# Fitting an antibody to a charged globin surface

This site on a globin domain-containing protein from Rhabditomorpha poses a problem of mixed chemistry. Its helices and loops carry many arginines alongside hydrophobic side chains, so a binder must cover oily surface without stranding charges away from water. The binder here is an antibody Fv.

Target sequence: MEDLHLTSEEKDMIKRSWKVLQKNLNQTAICIFEMIFTQSPDAKQLFPFMRISQSTKSREMEFHALRFMQVLESVVKFLNDPTMLNPLCDNLGRIHGRLSETRGFRTHHWSVFVECTLFHLRRVLAKENEFSELQLLDQTILCWRSILLALIERMKKFDEAPIVLLRAFSTH

Starting design: VH: QVQLQESGPGLVAPSQSLSITCTVSGFSLTDDDVNWVRQPPGKGLEWLGMIESGGSTNYNSALKSRLSISKDNSKSQVFLKMNSLHTDDTARYYCARESFQILDYWGQGTTLTVSS VL: DIVLTQSPASLSASVGETVTITCRASGNVFNDLAWYQQKQGKSPQLLVYYASMLADGVPSRFSGSGSGTQYSLKINSLQPEDFGSYYCQHALRFPYTFGGGTKLEIK

Backbone model:
């Protein structure tokens, strides 16, 4: 997380936006994963719950989506010292490296995760009066994009697989 | 159905070496990791180490000079080897499957007694 | 190494009571924490993973909570089959470690 450089104003945007986002964490996370699976159906093979009955699938999807939101909450908590997140990122990177080897995790999956996440963060924030001005909303989403890219870059440093995912992702 | 079963020598003299075999079924060793955990009589659980689906190993820091974990994917077997046994190594030895960092299935364990 | 300290080391309770067991980590484990139940003479069994997710087949009277360095396992309406030992375990980084255990005895 050494590459994450936010100004004091940008950190404040993230903290204020998180206060809005956390009100509906489960619903937002569900929407993100539903969009991921719609835009990239092959991503279903990455998640064991997508191979089980629909009722079990729904419950486990909610739990895995909540795990993703727990990661984002940790990022907000450590904005002033993002290197405290390095153990979490290295853990997630080790898990991801195995998915690349065993379940077909590929470059487009990072792109889909980031874009679907940013879409729903924007959707939820745009409903709040505090973020109704387009310039503030755009700046806040760019800060979240920087955070997501820094997480992915750190996770990829742990994974020795020859994946050039983050560079392709950054040029979009 | 996921199953793990440990087998070992039962009784070994001090200073000798141990080899325990974990035979697995219901999953592939190329997909999931296997961990080794021991429990001395009347005591708690101690993590010994693990072998990843890709073959990399990680060990308990205090024991790593004496431990070796290996596997044979085609035979669905994982091997724990421990050198220079002490009476303190008397314990029940378990293997357990790790999937997504969760030890979700455990073998029944096999007891090792180190006695002179 | 991350050290997990469980409290209490032993606990006696009556059927129908609610008990809470705690696990304190020497460093942040970021919810990468599991709880296991071990009945006398049996292998450990997974109860909770990622701090709060119940494993399949685990009764809803069990619940996990916590974050950071402080985690808890709660058993509502204690049943006779719940006696045994309970262990927390983290998988954030190597080496993995277990808590020292909590022995739950039914009065």
């Amino acid at each position: 997380m050494e590459d994450l450089h936010l100004t004091s104003e940008e950190k404040d945007m993230i903290k204020r936006s998180w206060k809005v986002l956390q009100k509906n964490l489960n619903q937002t996370a569900i929407c993100i994963f539903e969009m991921i699976f719609t835009q990239s159906p092959d991503a279903k093979q990455l998640f064991p719950f997508m191979r089980i009955s629909q009722s079990t699938k729904s419950r486990e999807m909610e739990f895995h989506a909540l795990r993703f939101m727990q990661v984002l909450e940790s990022v907000v908590k450590f904005l002033n010292d993002p290197t405290m997140l390095n153990p979490l990122c290295d853990n997630l990177g080790r898990i991801h490296g195995r998915l690349s080897e065993t379940r077909g995790f590929r470059t487009h999956h990072w792109s889909v995760f980031v874009e679907c996440t940013l879409f729903h963060l924007r959707r939820v924030l745009a409903k709040e009066n505090e973020f109704s001005e387009l310039q503030l909303l755009d700046q806040t989403i760019l800060c979240w994009r920087s955070i997501l890219l820094a997480l992915i870059e750190r996770m990829k440093k742990f994974d020795e697989a020859p994946i050039v995912l983050l560079r392709a992702f950054s040029t979009h | 159905q996921v199953q793990l079963q440990e087998s070992g020598p039962g009784l070994v003299a001090p200073s000798q070496s141990l080899s325990i075999t974990c035979t697995v079924s219901g999953f592939s060793l190329t997909d999931d990791d296997v961990n080794w955990v021991r429990q001395p009589p009347g005591k708690g659980l101690e993590w010994l180490g693990m072998i990843e689906s890709g073959g990399s190993t990680n060990y308990n820091s205090a024991l790593k000079s004496r431990l070796s974990i290996s596997k044979d994917n085609s035979k669905s077997q994982v091997f724990l080897k421990m050198n220079s046994l002490h009476t303190d190594d008397t314990a029940r030895y378990y293997c357990a499957r790790e999937s997504f960092q969760i030890l979700d299935y455990w073998g029944q364990g096999t007891t090792l007694t180190v006695s002179s | 190494d991350i050290v997990l300290t469980q409290s209490p080391a032993s606990l006696s309770a009556s059927v129908g009571e609610t008990v809470t067991i705690t696990c304190r980590a020497s460093g942040n484990v970021f919810n990468d924490l599991a709880w296991y139940q071990q009945k006398q003479g049996k292998s450990p069994q997974l109860l909770v993973y990622y701090a709060s997710m119940l494993a399949d087949g685990v009764p809803s009277r069990f619940s996990g909570s916590g974050s950071g360095t402080q985690y808890s396992l709660k058993i509502n309406s204690l049943q006779p089959e719940d006696f045994g030992s309970y262990y927390c375990q983290h998988a954030l980084r190597f080496p993995y470690t277990f808590g020292g255990g909590t022995k739950l005895e039914i009065k």

All structures and outcomes here come from computation rather than measurement. Numbering is sequential along each chain. Binder residues are marked heavy or light, and all others are the target's. Each design is compared with its parent, the best design so far, whose substitutions it inherits.

## Heavy S to D at position 53, light N to R at position 31

Q: Is this pair predicted to make the binder stickier?

A: No, less sticky in the model, so both are dropped. The original residues only graze the target. Heavy D53 forms salt bridges with target R98 and R103, while light R31 rests against Q70 and pairs with E73. These gains do not explain the loss, though stripping water from charges may cost more than pairing returns.

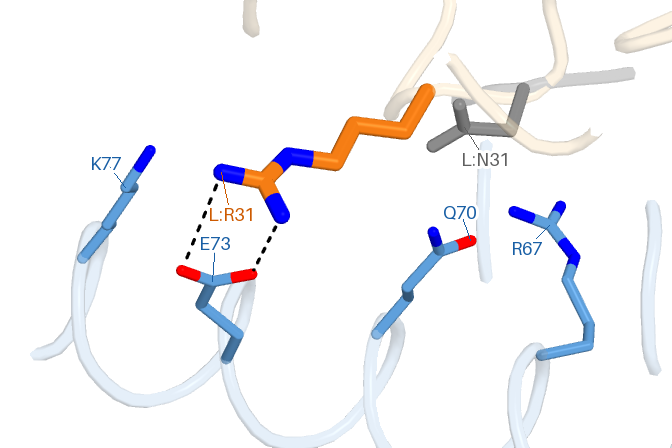
Light N to R at position 31 (old side chain gray, new orange), with target R67, Q70, E73 and K77 in blue. In every panel, a dashed line is a polar contact in that particular model; the discussion ignores those that don't recur across predictions.

## Light N to L at position 28

Q: What is your call on leucine here: keep, cut or indifferent?

A: Keep; predicted binding improves. In CDR-L1, light N28 hardly reaches target F78, whereas leucine packs against it. A nonpolar side chain probably suits that aromatic ring better than an amide does. This design becomes the parent.

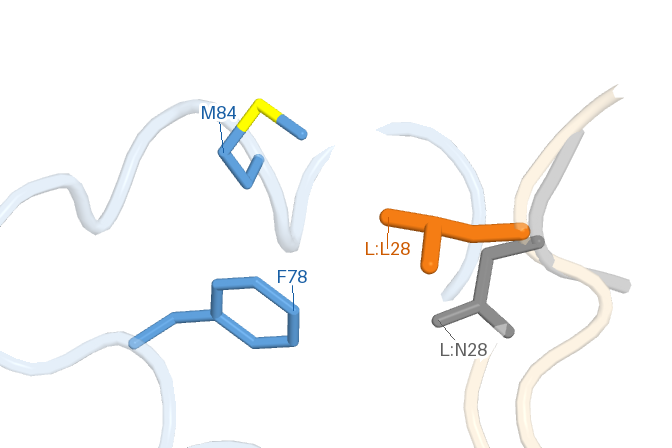
Light N to L at position 28, with target F78 and M84.

## Light L to F at position 92

Q: How does this substitution affect predicted affinity?

A: Predicted affinity decreases, and leucine stays. In CDR-L3, light L92 lies against target N91 and makes backbone hydrogen bonds to N91 and R94. Phenylalanine adds packing with P87 and L88 but loses the R94 bond, while heavy Q101 and light A91 lose their bonds to N91. In this parent, the ring may unsettle its neighbours.

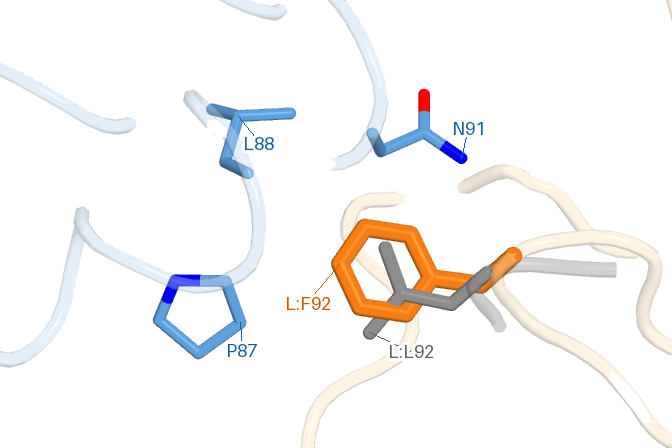
Light L to F at position 92, with target P87, L88 and N91.

## Light F to R at position 30

Q: True or false: arginine here boosts computed affinity.

A: False; computed affinity falls sharply, and the substitution is discarded. Light F30 nestles against target S74, F78, L85 and L88, with a backbone hydrogen bond to R67. With arginine, the binder cannot be placed reliably. This largely hydrophobic patch probably accommodates a charge poorly.

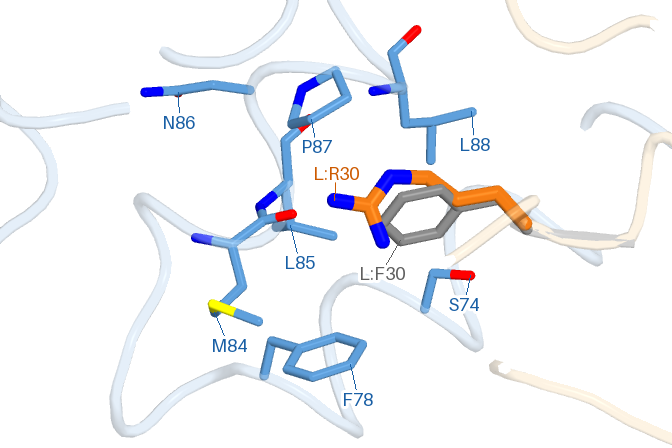
Light F to R at position 30, overlaid on the parent's pose, with target S74, F78, L85 and L88.

## Light Y to E at position 50

Q: Would you expect glutamate here to destabilise the complex?

A: Yes, the complex is predicted to be less stable, so the parent stands. Both residues contact target F63 and R67. Glutamate gains a salt bridge to R67 but loses the backbone hydrogen bond to Q70, and heavy F100 and I102 leave F63. The charge pair seemingly cannot replace an aromatic ring and the packing around it.

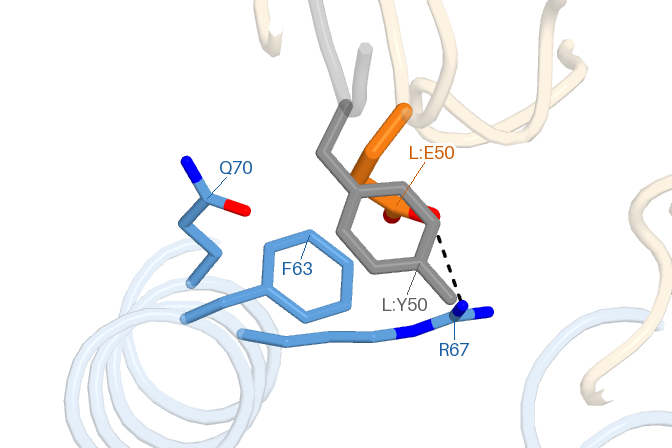
Light Y to E at position 50, with target F63, R67 and Q70.

## Light Y to F at position 50, light L to F at position 92

Q: Does this design retain, exceed or fall short of the parent's predicted binding?

A: It exceeds it and becomes the parent. Light F50 keeps tyrosine's contacts with target F63, R67 and Q70, and light F92 again reaches P87 and L88. Because light F92 alone does worse in the same parent, removing the hydroxyl at light position 50 makes the difference, perhaps by easing burial beside F63. Whether that helps without light F92 is untested.

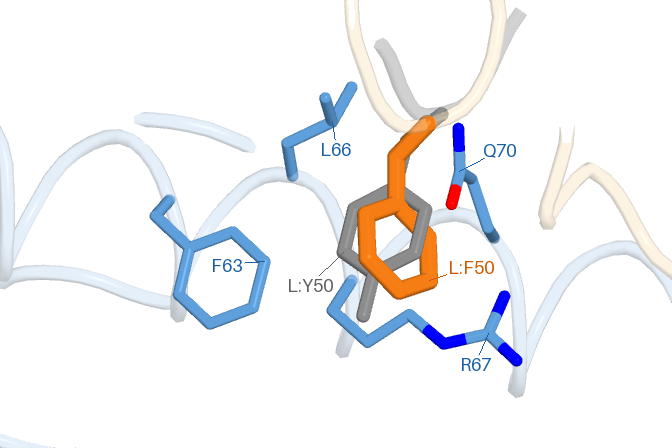
Light Y to F at position 50, with target F63, L66, R67 and Q70.

## Light L to V at position 28, light A to P at position 55

Q: Do valine and proline make the modelled binder stickier?

A: No, far less sticky in the model, and neither is kept. The shorter light V28 nearly loses touch with target F78. Light A55 only brushes R59, and proline has no lasting contact. Lost packing or a proline-constrained CDR-L2 backbone could be responsible.

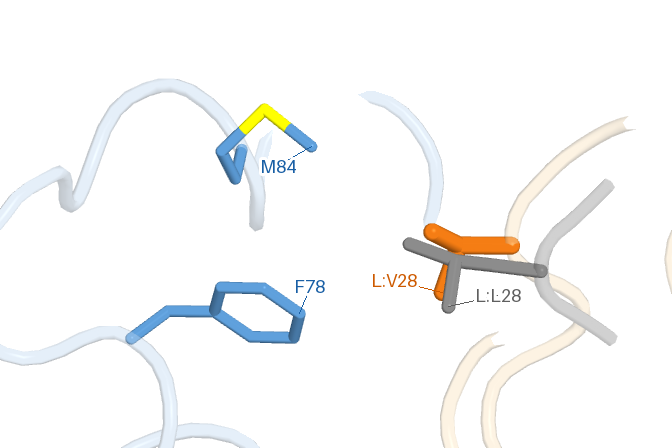
Light L to V at position 28, with target F78 and M84.

## Light F to Q at position 30

Q: Keep, cut or indifferent for glutamine here?

A: Cut; predicted binding worsens greatly. Light F30 sits against target S74, F78 and L88, whereas the glutamine design has no dependable placement. Since a neutral polar residue fails as arginine does, losing the hydrophobic ring is probably the shared problem.

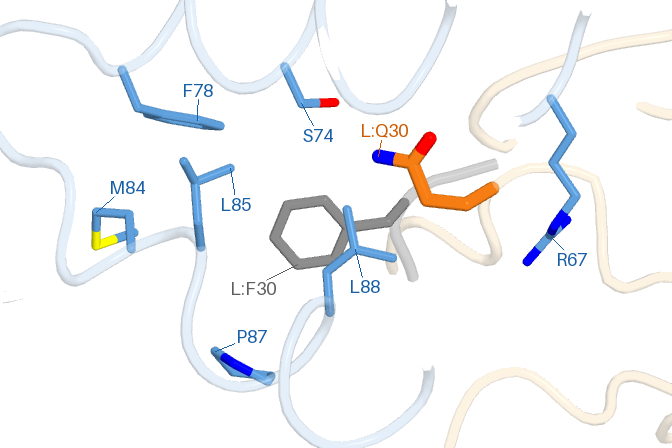
Light F to Q at position 30, with target R67, S74, F78 and L88.

## Heavy F to M at position 100, light N to F at position 31

Q: Evaluate the effect of this pair on predicted affinity.

A: Predicted affinity increases, and both substitutions carry forward. In CDR-H3, heavy F100 contacts target F63, while methionine settles against I95 instead. Light F31 keeps asparagine's contact with Q70 and extends to E73, plausibly covering their nonpolar stems. Heavy D32 and R97 also gain bonds to target R51. Neither substitution can be credited alone.

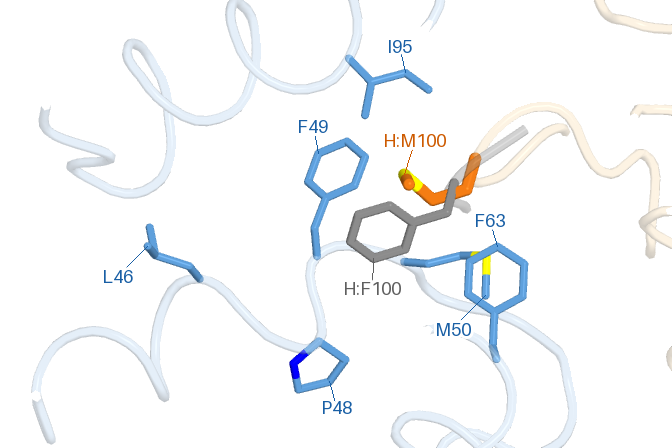
Heavy F to M at position 100, with target P48, F49, F63 and I95.

## Light F to L at position 50, light F to W at position 92

Q: True or false: this pair raises computed affinity.

A: False; computed affinity drops steeply, so both phenylalanines stay. Light L50 trades packing against target R67 for L66, while light W92 keeps the same partners as phenylalanine. The binder shifts, losing heavy-chain bonds to R51 and the contact between heavy M100 and target I95. Altered side-chain shapes may be moving the whole Fv.

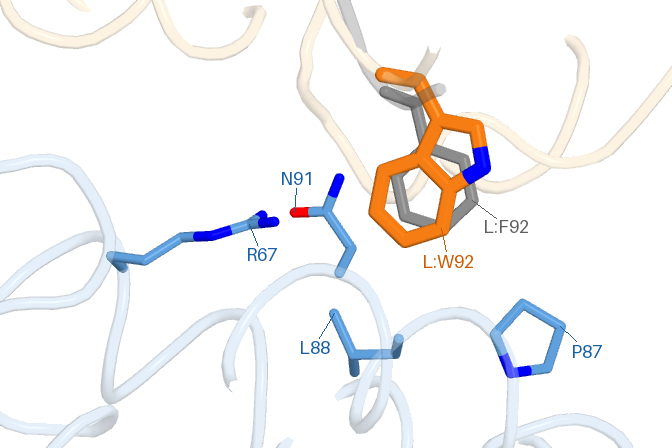
Light F to W at position 92, with target R67, P87, L88 and N91.

## Light D to H at position 56

Q: Is histidine here expected to destabilise the complex?

A: No, predicted stability stays about the same, and the parent remains. Light D56 forms a salt bridge with target R59 and a hydrogen bond to the backbone of Q54. Histidine merely skims R59. The lost bonds may be worth little because water competes for them.

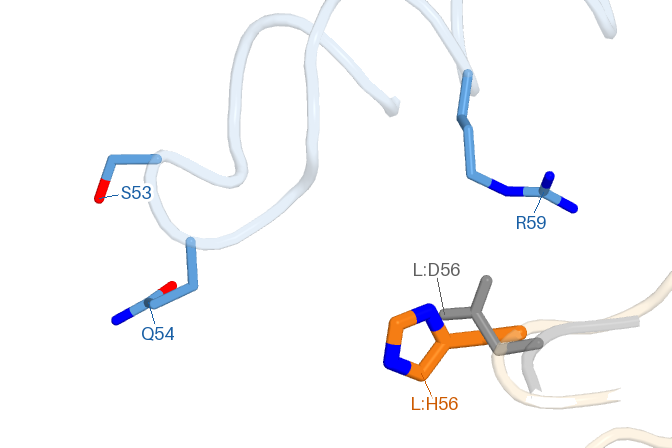
Light D to H at position 56, with target S53, Q54 and R59.

## Light Y to L at position 49, light A to L at position 55

Q: Do these two leucines retain, exceed or fall short of the parent's modelled binding?

A: They roughly retain it and are not adopted. The framework residue light Y49 touches target I52 and F63, while leucine touches F49 and F63. Light L55, like alanine, scarcely meets R59. One hydrophobic contact may simply replace another.

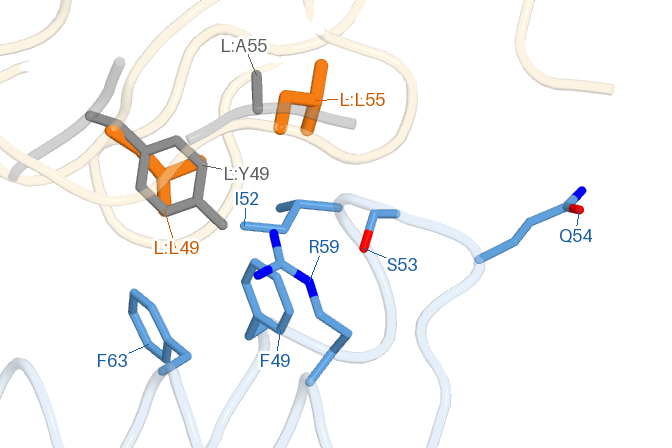
Light Y to L at position 49 and A to L at position 55, with target F49, I52, R59 and F63.

## Heavy G to E at position 26, heavy Y to N at position 105

Q: Does this pair make the binder stickier in the prediction?

A: No, it is predicted to be about equally sticky, so the parent stands. Neither residue at heavy position 26 holds a contact. Heavy Y105 leans on target S53 and asparagine does not, which suggests that this contact is dispensable.

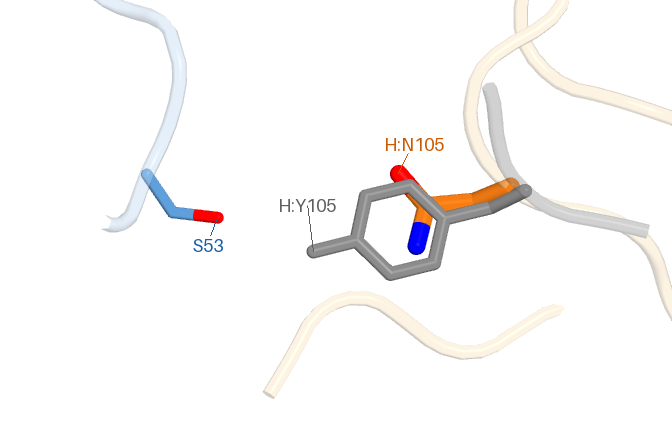
Heavy Y to N at position 105, with target S53.

## Light F to L at position 31, light S to D at position 52

Q: Make a call on this pair: keep, cut or indifferent?

A: Cut; predicted binding is much worse. In the parent, light F31 covers target Q70 and E73, and light S52 lightly touches L66 and Q70. The new design has no trustworthy pose from which to read contacts. Losing the ring, adding a charge near L66, or both could be at fault.

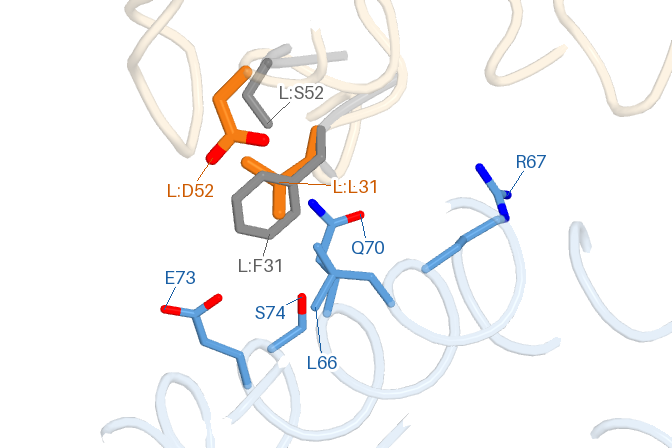
Light F to L at position 31 and S to D at position 52, with target L66, Q70 and E73.

## Light F to G at position 31, light F to Y at position 50

Q: What do these substitutions do to predicted affinity?

A: It decreases greatly, and both are rejected. Light G31 has no side chain to cover target Q70 and E73. Light Y50 keeps phenylalanine's contacts and adds L66, but the binder shifts and loses heavy-chain bonds to R51 and R98. Both the missing ring and the restored hydroxyl may contribute.

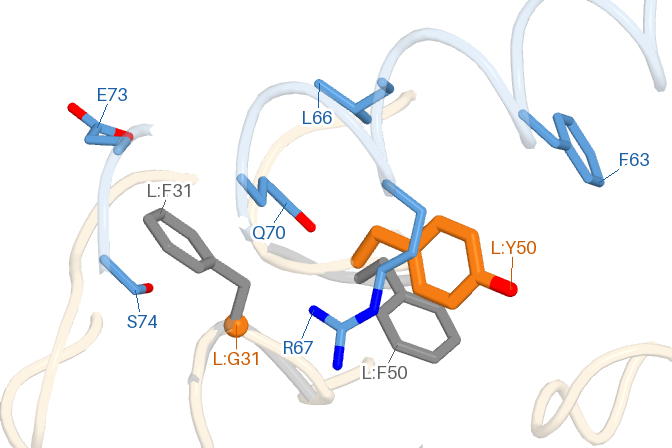
Light F to G at position 31 and F to Y at position 50, with target F63, L66, Q70 and E73.

## Heavy S to G at position 99

Q: True or false: glycine here lifts predicted affinity.

A: False; predicted affinity stays about level, and serine remains. Heavy S99 only grazes target M50, R51 and I52, and glycine makes no persistent contact, so there is probably little to lose.

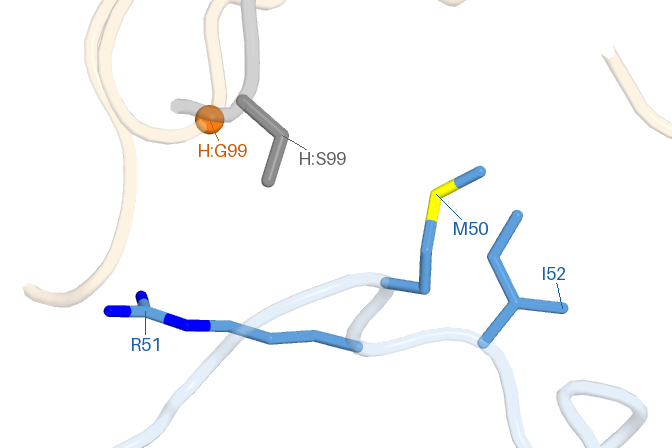
Heavy S to G at position 99, with target M50, R51 and I52.

## The resulting design

The best design carries heavy F to M at position 100 and four light substitutions: N to L at 28, N to F at 31, Y to F at 50 and L to F at 92. Its predicted binding is far better than the starting design's, and its interface is modelled confidently.

Final sequence: VH: QVQLQESGPGLVAPSQSLSITCTVSGFSLTDDDVNWVRQPPGKGLEWLGMIESGGSTNYNSALKSRLSISKDNSKSQVFLKMNSLHTDDTARYYCARESMQILDYWGQGTTLTVSS VL: DIVLTQSPASLSASVGETVTITCRASGLVFFDLAWYQQKQGKSPQLLVYFASMLADGVPSRFSGSGSGTQYSLKINSLQPEDFGSYYCQHAFRFPYTFGGGTKLEIK

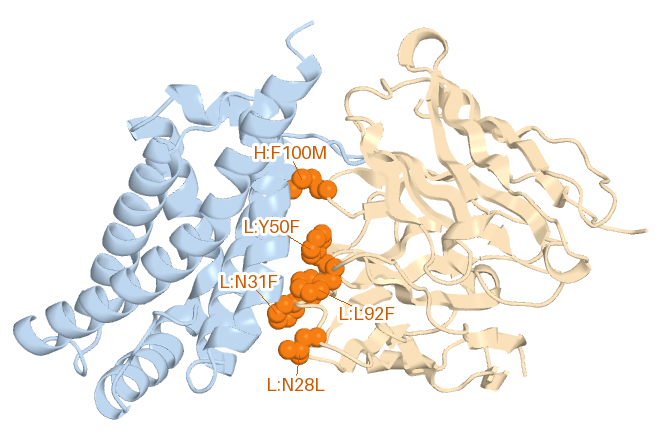
The whole final complex, with the target pale blue, the binder pale orange and side chains that differ from the start as orange spheres.

## What this target wants

The predictions favor hydrophobic light-chain side chains laid across the target's helices. Light L28 and F30 cover the patch around target F78, and light F50 lies against F63 and R67. Light F31 spans Q70 and E73, though it is only tested alongside other substitutions. Light F92 reaches P87 and L88, and is favored with light F50 but not with light Y50.

In the favored pose, heavy M100 and Q101 meet target I95, heavy D31 and D32 pair with R51, and heavy D33 pairs with R98. Light positions 49 and 56 and heavy positions 26, 99 and 105 appear to tolerate the changes tried.

The predictions argue against polar replacements at light position 30 and glutamate at light position 50. Paired substitutions also caution against shrinking light L28 or F31, or enlarging light F92. Despite the target's many arginines, they favor well-fitted nonpolar packing over side chains that introduce new charges.